The target is a thiol-disulfide isomerase from Bacteroidota.

Target sequence: MKVLLIALSCLWTFTTPVWETDFEKARQTAVNNHHLILLNFSGSDWCGPCIRLKNEFFNNTAFLTFADQQLVLLNADFPRSKKNQLSKEQQKRNDSLADKYNPEGHFPYTLLLDENGKVLKTWEGIPNTTPEGFVDQLKNTFHATGK

Starting antibody Fv, with heavy (HC) and light (LC) chains each numbered sequentially: VH: EVQLVESGGGLIQPGGSLRLSCVVSGFTVSFYYMSWIRQAPGKGLEWVSVIDQEGQTAYADSVKGRFTISRDSSQNTLYLQMNSLRAEDTAVYYCARDQIRGGAWGQGTLVTVSS VL: DIQMTQSPSPLSASVGDRVTITCQASQDISYRLNWYQQKPGKAPKLLIHDDDNLQAGVPSRFSGSGSGTDFTFTISSLQPEDIATYYCQQPMDDPYTFGGGTKVEIK

A model of the two together, with the target as the first chain:
Amino acid sequence: MKVLLIALSCLWTFTTPVWETDFEKARQTAVNNHHLILLNFSGSDWCGPCIRLKNEFFNNTAFLTFADQQLVLLNADFPRSKKNQLSKEQQKRNDSLADKYNPEGHFPYTLLLDENGKVLKTWEGIPNTTPEGFVDQLKNTFHATGK
Amino acid sequence: EVQLVESGGGLIQPGGSLRLSCVVSGFTVSFYYMSWIRQAPGKGLEWVSVIDQEGQTAYADSVKGRFTISRDSSQNTLYLQMNSLRAEDTAVYYCARDQIRGGAWGQGTLVTVSS
Amino acid sequence: DIQMTQSPSPLSASVGDRVTITCQASQDISYRLNWYQQKPGKAPKLLIHDDDNLQAGVPSRFSGSGSGTDFTFTISSLQPEDIATYYCQQPMDDPYTFGGGTKVEIK
């Protein structure tokens, strides 16, 4: 009887992660929690590799565990379709991030930033490794920062 | 250093066929929506066709059934196969990378359809 | 298809003038409108995307505004190098559609 309650509690701790859409909010959270920021540029309704990256890497259990402990997840989406249209304010936030961090317009493009927005590592396209190998790259970069 | 270079234009008779090529560099052709856009002499711009990253295609009604867009990822090249050409297909043809952030166009290739 | 109507066409102005071009869409396209510049013998160049976002390297004298169906492109002080044809374009629904163009000339 008591073992069932413990198992149920564990199931509720790993829901779908919250991806921030506001850099200043993400940065403030990263400062407060001593986290790094993982910034992803995506085309959610047109970019097949972006969808694959999300499904195979960002939804991987090892990634979710590491991200929950050590990352603030920040998404800059650039949808095409009318039904997925962002608010004007959100479009301008994403556009400003792209001007700074993705000026050549690569999709997907993933960056690991420190809490001040300094670029620590980048991935263009799908990482050329397994999801677990990608998490190892994140851990190695995180360790190098002394966090 | 994004570049798009069209080729394959020329003079062709009505009913003829022509294949346009667009060699791209600085990005991978299959990672983006790629389009063909044309401009008849002294006229405005007209979208012709698009291919998405999954290979899905769309065409303007004026070319549907006659033109085929395709790509070859190993050569990083976009193609436009044009069949059953008509006088109204006379235009400069541009290839373009998707216009979401940093839209990029080639310099165009002229297709002239005339007797 | 979404029809795009530009005016005026053509337009003559003096160096230093404020130039205004309008574009009307046949359907609500929210903020989804791009502006292109095409100089003679050259490919079109994207200046502004999604209503008012300047492309990198585009001079600040170029601006856009509007929403819904009515959009405005402005050159705050016309320069000789701005002689070109300007096109609006909606990138929201396939097929992409362009306005008819506005040729800007120096008096």
């Amino acid at each position: 009887m008591k073992v069932l309650l413990i198992a149920l509690s564990c199931l509720w701790t790993f829901t779908t992660p919250v991806w921030e859409t506001d850099f200043e909010k993400a940065r403030q959270t990263a400062v407060n929690n001593h986290h790094l920021i993982l910034l992803n540029f995506s085309g959610s309704d047109w970019c097949g590799p972006c969808i694959r990256l999300k499904n195979e890497f960002f939804n991987n259990t090892a990634f979710l565990t590491f991200a929950d402990q050590q990352l603030v997840l920040l998404n800059a989406d650039f949808p095409r379709s009318k039904k997925n249209q962002l608010s004007k304010e959100q479009q301008k936030r994403n556009d400003s991030l792209a001007d700074k961090y993705n000026p050549e317009g690569h999709f997907p493009y993933t960056l690991l930033l420190d809490e001040n927005g300094k670029v620590l590592k980048t991935w263009e396209g799908i990482p050329n490794t397994t999801p677990e190998g990608f998490v190892d790259q994140l851990k190695n970069t995180f360790h190098a920062t002394g966090k | 250093e994004v570049q798009l270079v069209e080729s394959g234009g020329g003079l062709i008779q009505p009913g003829g066929s022509l294949r346009l090529s667009c060699v791209v560099s600085g990005f991978t052709v299959s990672f983006y929506y790629m389009s063909w856009i044309r401009q008849a002499p002294g006229k405005g711009l007209e979208w012709v066709s698009v291919i998405d990253q999954e290979g899905q295609t769309a065409y303007a009604d004026s070319v549907k059934g006659r033109f085929t867009i395709s790509r070859d990822s190993s050569q990083n090249t976009l193609y436009l196969q044009m069949n059953s050409l008509r006088a109204e297909d006379t235009a400069v043809y541009y290839c373009a990378r998707d216009q979401i952030r940093g839209g990029a166009w080639g310099q165009g290739t002229l297709v002239t359809v005339s007797s | 298809d979404i029809q795009m109507t530009q005016s005026p066409s053509p337009l003559s102005a003096s160096v230093g003038d404020r130039v205004t071009i309008t574009c009307q869409a046949s359907q609500d396209i929210s903020y989804r409108l791009n502006w292109y510049q095409q100089k003679p013998g050259k490919a079109p160049k994207l200046l502004i995307h999604d209503d008012d976002n300047l492309q990198a390297g585009v001079p600040s004298r170029f601006s856009g505004s509007g929403s819904g169906t009515d959009f405005t492109f402005t050159i705050s002080s016309l320069q000789p190098e701005d002689i070109a044809t300007y096109y609006c374009q909606q990138p929201m629904d396939d097929p992409y559609t362009f306005g008819g163009g506005t040729k800007v000339e120096i008096k």

All structures and binding effects here are predictions rather than measurements, and they may be mistaken.

## Mutant 1

What happens on changing HC glutamate 54 to aspartate, HC isoleucine 100 to proline and LC aspartate 94 to tyrosine?

The mutant scores above the starting design and becomes the current lead. HC Pro100 still rests against target Trp46 and Phe78 but leaves Arg80, which LC Tyr94 now grazes. HC Asp54 comes just within reach of target Arg52, an opposite charge. Any of the three could account for the gain.

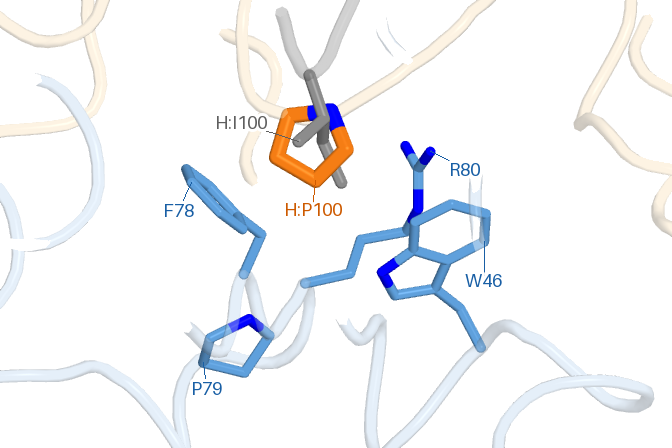
HC isoleucine 100 (gray) to proline (orange), with target Trp46, Phe78 and Arg80 in blue. These views use one predicted model apiece and draw its polar contacts as dashes; the text goes by what most predictions agree on, which may be fewer bonds.

## Mutant 2

How does the current lead respond to HC aspartate 98 to glutamate, HC glutamine 99 to serine and LC asparagine 53 to serine?

The predicted effect is negative, so none is kept. HC Ser99 loses most of the contact with target Phe107, and LC Ser53 trades hydrogen bonds to target Gln91 and Lys92 for bonding to Asp95. LC Asp50 also ends up near that acid, which may repel it.

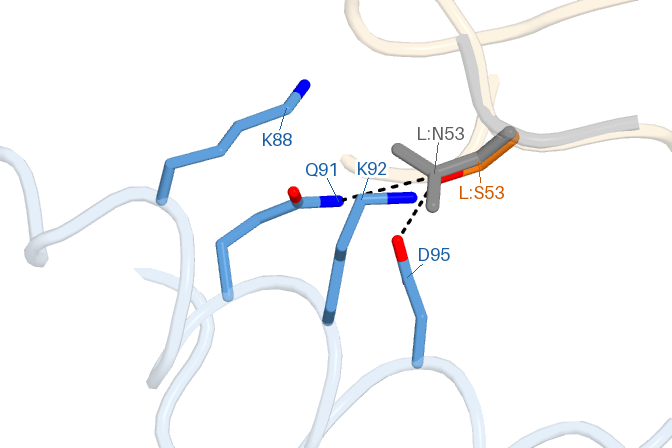
LC asparagine 53 to serine, near target Gln91, Lys92 and Asp95.

## Mutant 3

What about HC tyrosine 33 to leucine, HC arginine 101 to threonine and LC tyrosine 31 to phenylalanine?

This set scores far below the current lead and cannot be placed reliably on the target. Previously, HC Tyr33 lay against target Trp46 and Arg80, HC Arg101 paired with target Asp95 and Asp99, and LC Tyr31 hydrogen-bonded to the target's Leu86 backbone. Removing the charge and hydroxyl groups may cost too much.

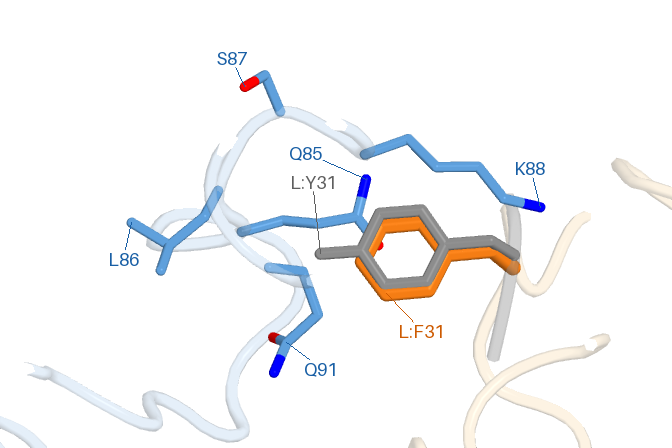
LC tyrosine 31 to phenylalanine, beside target Leu86, Lys88 and Gln91.

## Mutant 4

What comes of pairing HC tyrosine 32 to phenylalanine with HC tyrosine 33 to aspartate?

The predicted effect is strongly positive, and both join the current lead. HC Asp33 stays against target Trp46 and forms a salt bridge with Arg80. HC Phe32 gives up hydrogen bonds to target Gly105, His106 and Phe107 but still leans on His106. The new charge pair is a plausible cause, though neither mutation is tested alone.

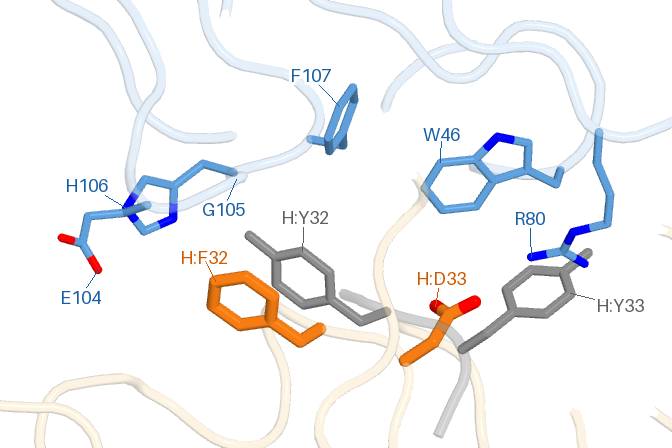
HC tyrosine 32 to phenylalanine and tyrosine 33 to aspartate, with target Trp46, Arg80 and His106.

## Mutant 5

How do HC arginine 101 to isoleucine, LC aspartate 51 to glutamate and LC aspartate 52 to isoleucine fare?

They score far below the current lead, with no dependable model of the complex. Isoleucine cannot replace the salt bridges from HC Arg101 to target Asp95 and Asp99, or from LC Asp52 to target Lys88 and Lys92, which probably contributes.

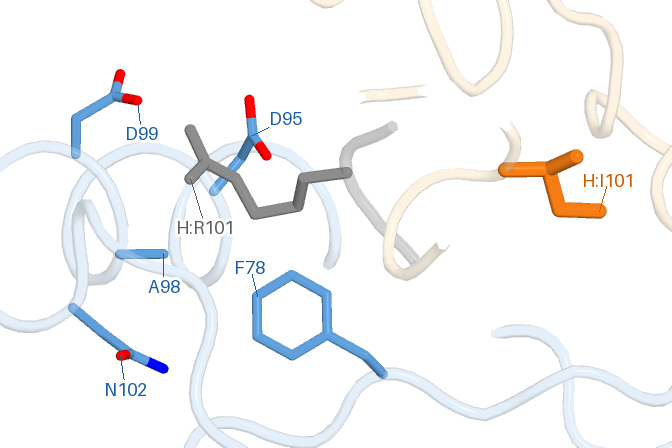
HC arginine 101 to isoleucine, overlaid on the earlier pose near target Phe78, Asp95 and Asp99.

## Mutant 6

What follows from HC arginine 101 to methionine with LC aspartate 50 to asparagine?

The predicted effect is strongly negative, and the pair is dropped. HC Met101 retains contact with target Phe78 and reaches Gly105 and Phe107, but has no charge for Asp95 and Asp99. The antibody shifts, and LC Asn50 hydrogen-bonds to target Asp95, apparently without making up for the salt bridges.

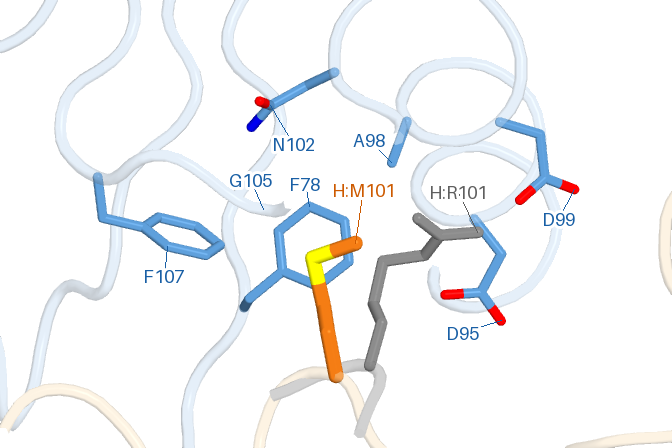
HC arginine 101 to methionine, among target Phe78, Asp95, Asp99 and Phe107.

## Mutant 7

Does LC aspartate 28 to glutamate make a difference?

Yes, it scores far below the current lead. Glutamate still touches target Lys82 but loses the salt bridge, suggesting that the longer side chain misplaces its charge. Elsewhere, LC His49 loses its hold on target Asp95.

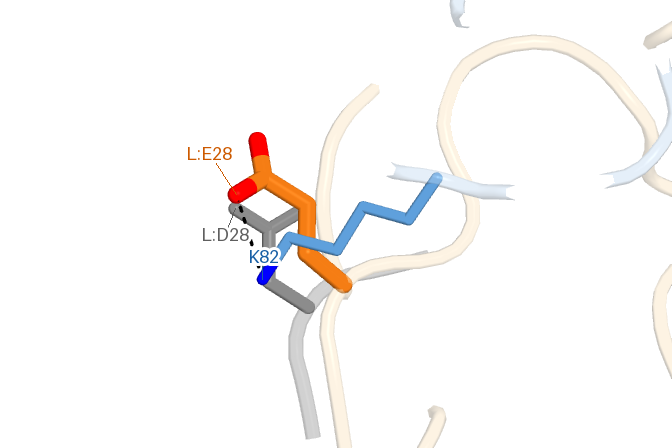
LC aspartate 28 to glutamate, next to target Lys82.

## Mutant 8

What does LC serine 30 to valine do?

Its predicted effect is strongly negative, leaving the antibody's placement uncertain. The serine only brushes target Gln85, so its contacts do not explain a drop this large.

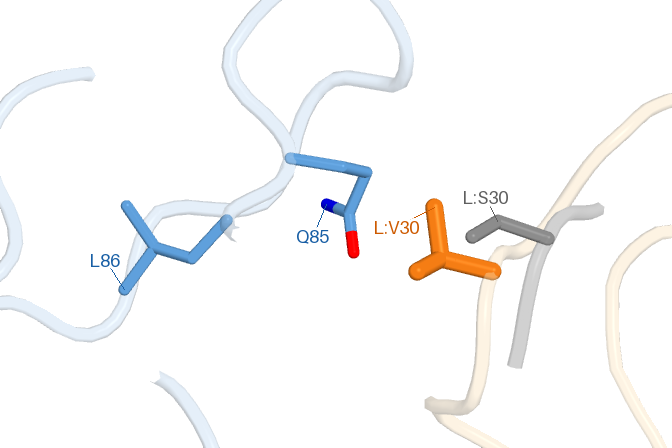
LC serine 30 to valine, superimposed on the earlier pose by target Gln85 and Leu86.

## Mutant 9

Where do LC aspartate 28 to phenylalanine, LC aspartate 52 to tryptophan and LC tyrosine 94 to arginine take the design?

It scores far below the current lead. The new rings lie against target Lys82 and Lys92, but the salt bridges that the aspartates made are gone. LC Arg94 also puts a positive charge beside target Arg80. All three seem poorly matched to this basic surface.

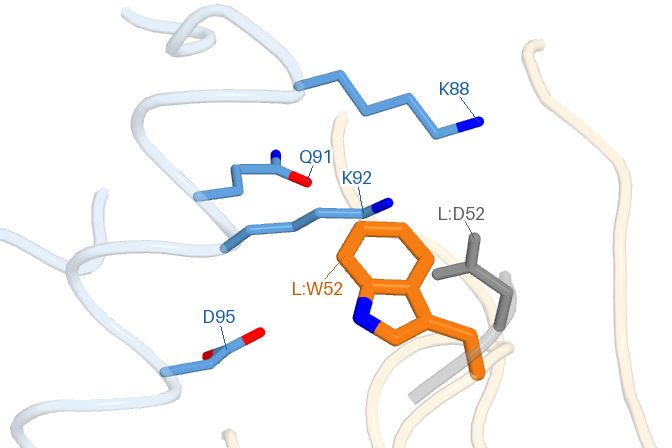
LC aspartate 52 to tryptophan, with target Lys88 and Lys92.

## Mutant 10

What is the effect of HC proline 100 to tryptophan plus LC aspartate 51 to glutamine?

It is predicted to be negative, so the current lead stands. HC Trp100 meets target Phe78 and Phe107 but, despite its size, loses Trp46. Neutral LC Gln51 gives up the salt bridge to target Lys88. Either loss could matter.

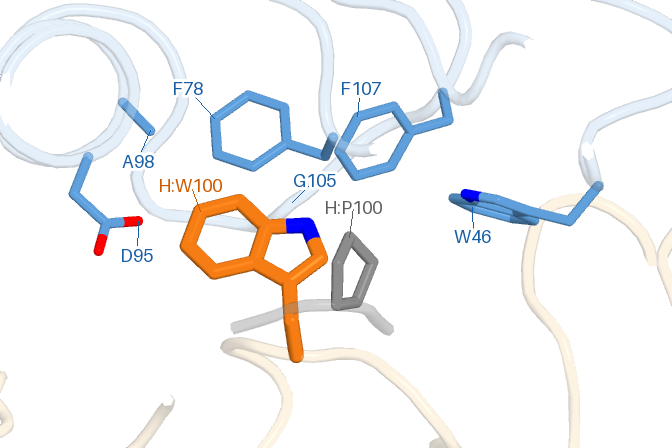
HC proline 100 to tryptophan, amid target Trp46, Phe78 and Phe107.

## Mutant 11

How about HC phenylalanine 32 to serine together with HC arginine 101 to isoleucine?

The pair scores far below the current lead and yields no trustworthy pose. Serine lacks the ring that rested on target His106, and isoleucine lacks the charge for target Asp95 and Asp99. The arginine is again a suspect.

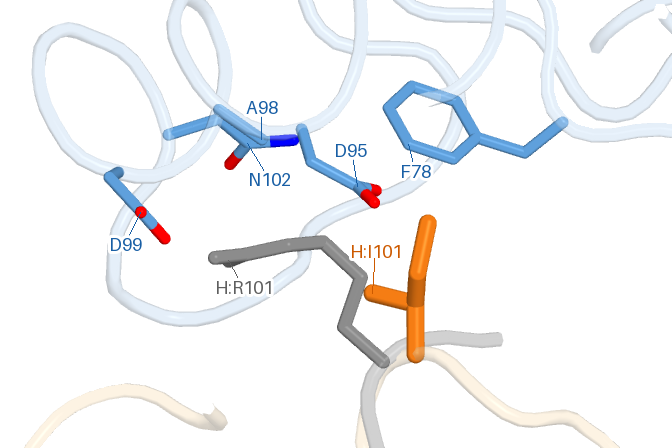
HC arginine 101 to isoleucine, beside target Phe78, Asp95 and Asp99.

## Mutant 12

Does HC phenylalanine 31 to lysine change anything?

Yes, it scores above the current lead and takes its place. The phenylalanine only skimmed target Phe107 and Glu124. Lysine makes similarly faint contact with Glu124 but may benefit from the opposite charge. HC Gln99 also gains hydrogen bonds to the target backbone at Glu104 and Gly105.

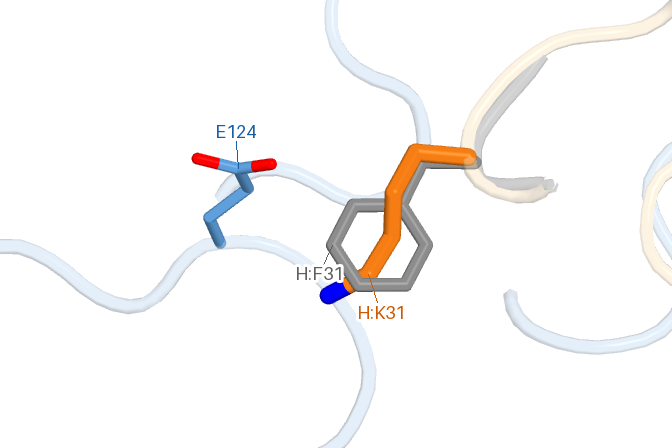
HC phenylalanine 31 to lysine, near target Glu124.

## Mutant 13

What happens with LC tyrosine 96 to tryptophan?

The mutant scores about level with the current lead and is not kept. Tyrosine hardly reaches target Arg80 and tryptophan makes no lasting contact, so little seems to depend on this swap.

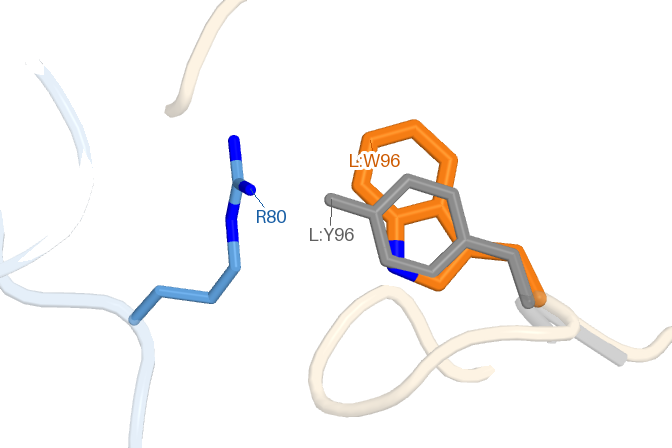
LC tyrosine 96 to tryptophan, with target Arg80.

## Mutant 14

How does HC lysine 31 to aspartate compare?

The predicted effect is negative, so lysine stays. Aspartate brings a like charge close to target Glu124, and HC Gln99 loses its hydrogen bonds to the target backbone. Together with the phenylalanine result, this suggests a preference for positive charge here.

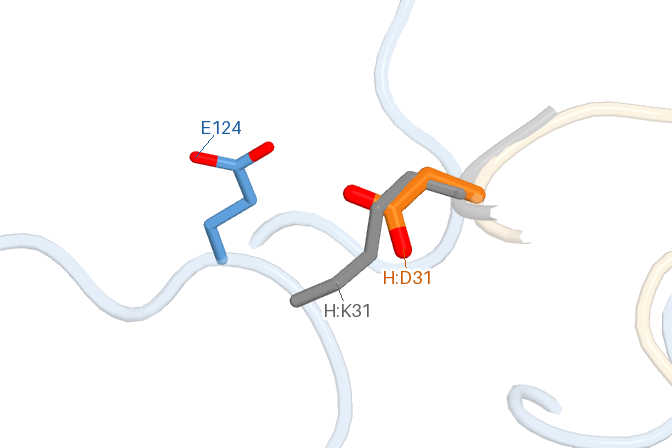
HC lysine 31 to aspartate, beside target Glu124.

## Mutant 15

What results from HC aspartate 54 to glutamine, LC arginine 32 to tryptophan and LC aspartate 52 to lysine?

The combination scores far below the current lead, and no convincing complex emerges. It removes the acid paired with target Arg52 and the arginine bonded to the target's Arg80 backbone. It also reverses the charge facing target Lys88 and Lys92, probably causing repulsion.

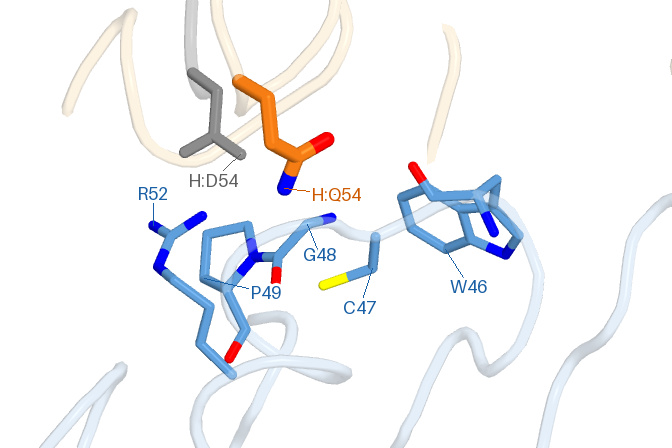
HC aspartate 54 to glutamine, laid over the earlier pose near target Pro49 and Arg52.

## The overall best

Mutant 12 is the best design, scoring far above the start with a confidently predicted interface. It carries HC Lys31, Phe32, Asp33, Asp54 and Pro100, plus LC Tyr94.

Its sequence: VH: EVQLVESGGGLIQPGGSLRLSCVVSGFTVSKFDMSWIRQAPGKGLEWVSVIDQDGQTAYADSVKGRFTISRDSSQNTLYLQMNSLRAEDTAVYYCARDQPRGGAWGQGTLVTVSS VL: DIQMTQSPSPLSASVGDRVTITCQASQDISYRLNWYQQKPGKAPKLLIHDDDNLQAGVPSRFSGSGSGTDFTFTISSLQPEDIATYYCQQPMDYPYTFGGGTKVEIK

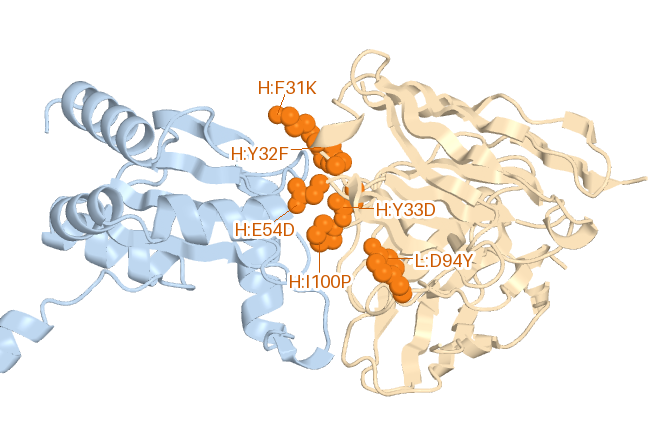
The final complex, with the target pale blue, the antibody pale orange and the mutated side chains as orange spheres.

## What does this target want from a binder?

The predictions favor matched charges around a patch of aromatic packing. HC Arg101 bridges target Asp95 and Asp99 while lying against Phe78. Every mutant replacing it scores far lower, although each carries other mutations too. The target's basic residues favor acids: LC Asp28 for Lys82, LC Asp51 and Asp52 for the Lys88 and Lys92 patch, and HC Asp54 for Arg52. Near target Glu124, lysine is the best residue tried at HC 31.

For packing, the models favor compact HC Pro100 against target Trp46, Phe78 and Phe107, a ring at HC 32 against target His106, and HC Asp33 against target Trp46. That aspartate's salt bridge to target Arg80 appears on its introduction but is not evident in the final model. HC Gln53 and Gln99 and LC Tyr31 and Arg32 add hydrogen bonds to the target backbone.

The predictions argue against trading salt bridges for hydrophobic bulk, or placing like charges beside target Arg80, Glu124 or the lysines. They also disfavor two seemingly mild substitutions, glutamate at LC 28 and valine at LC 30, each of which has a large negative predicted effect on its own.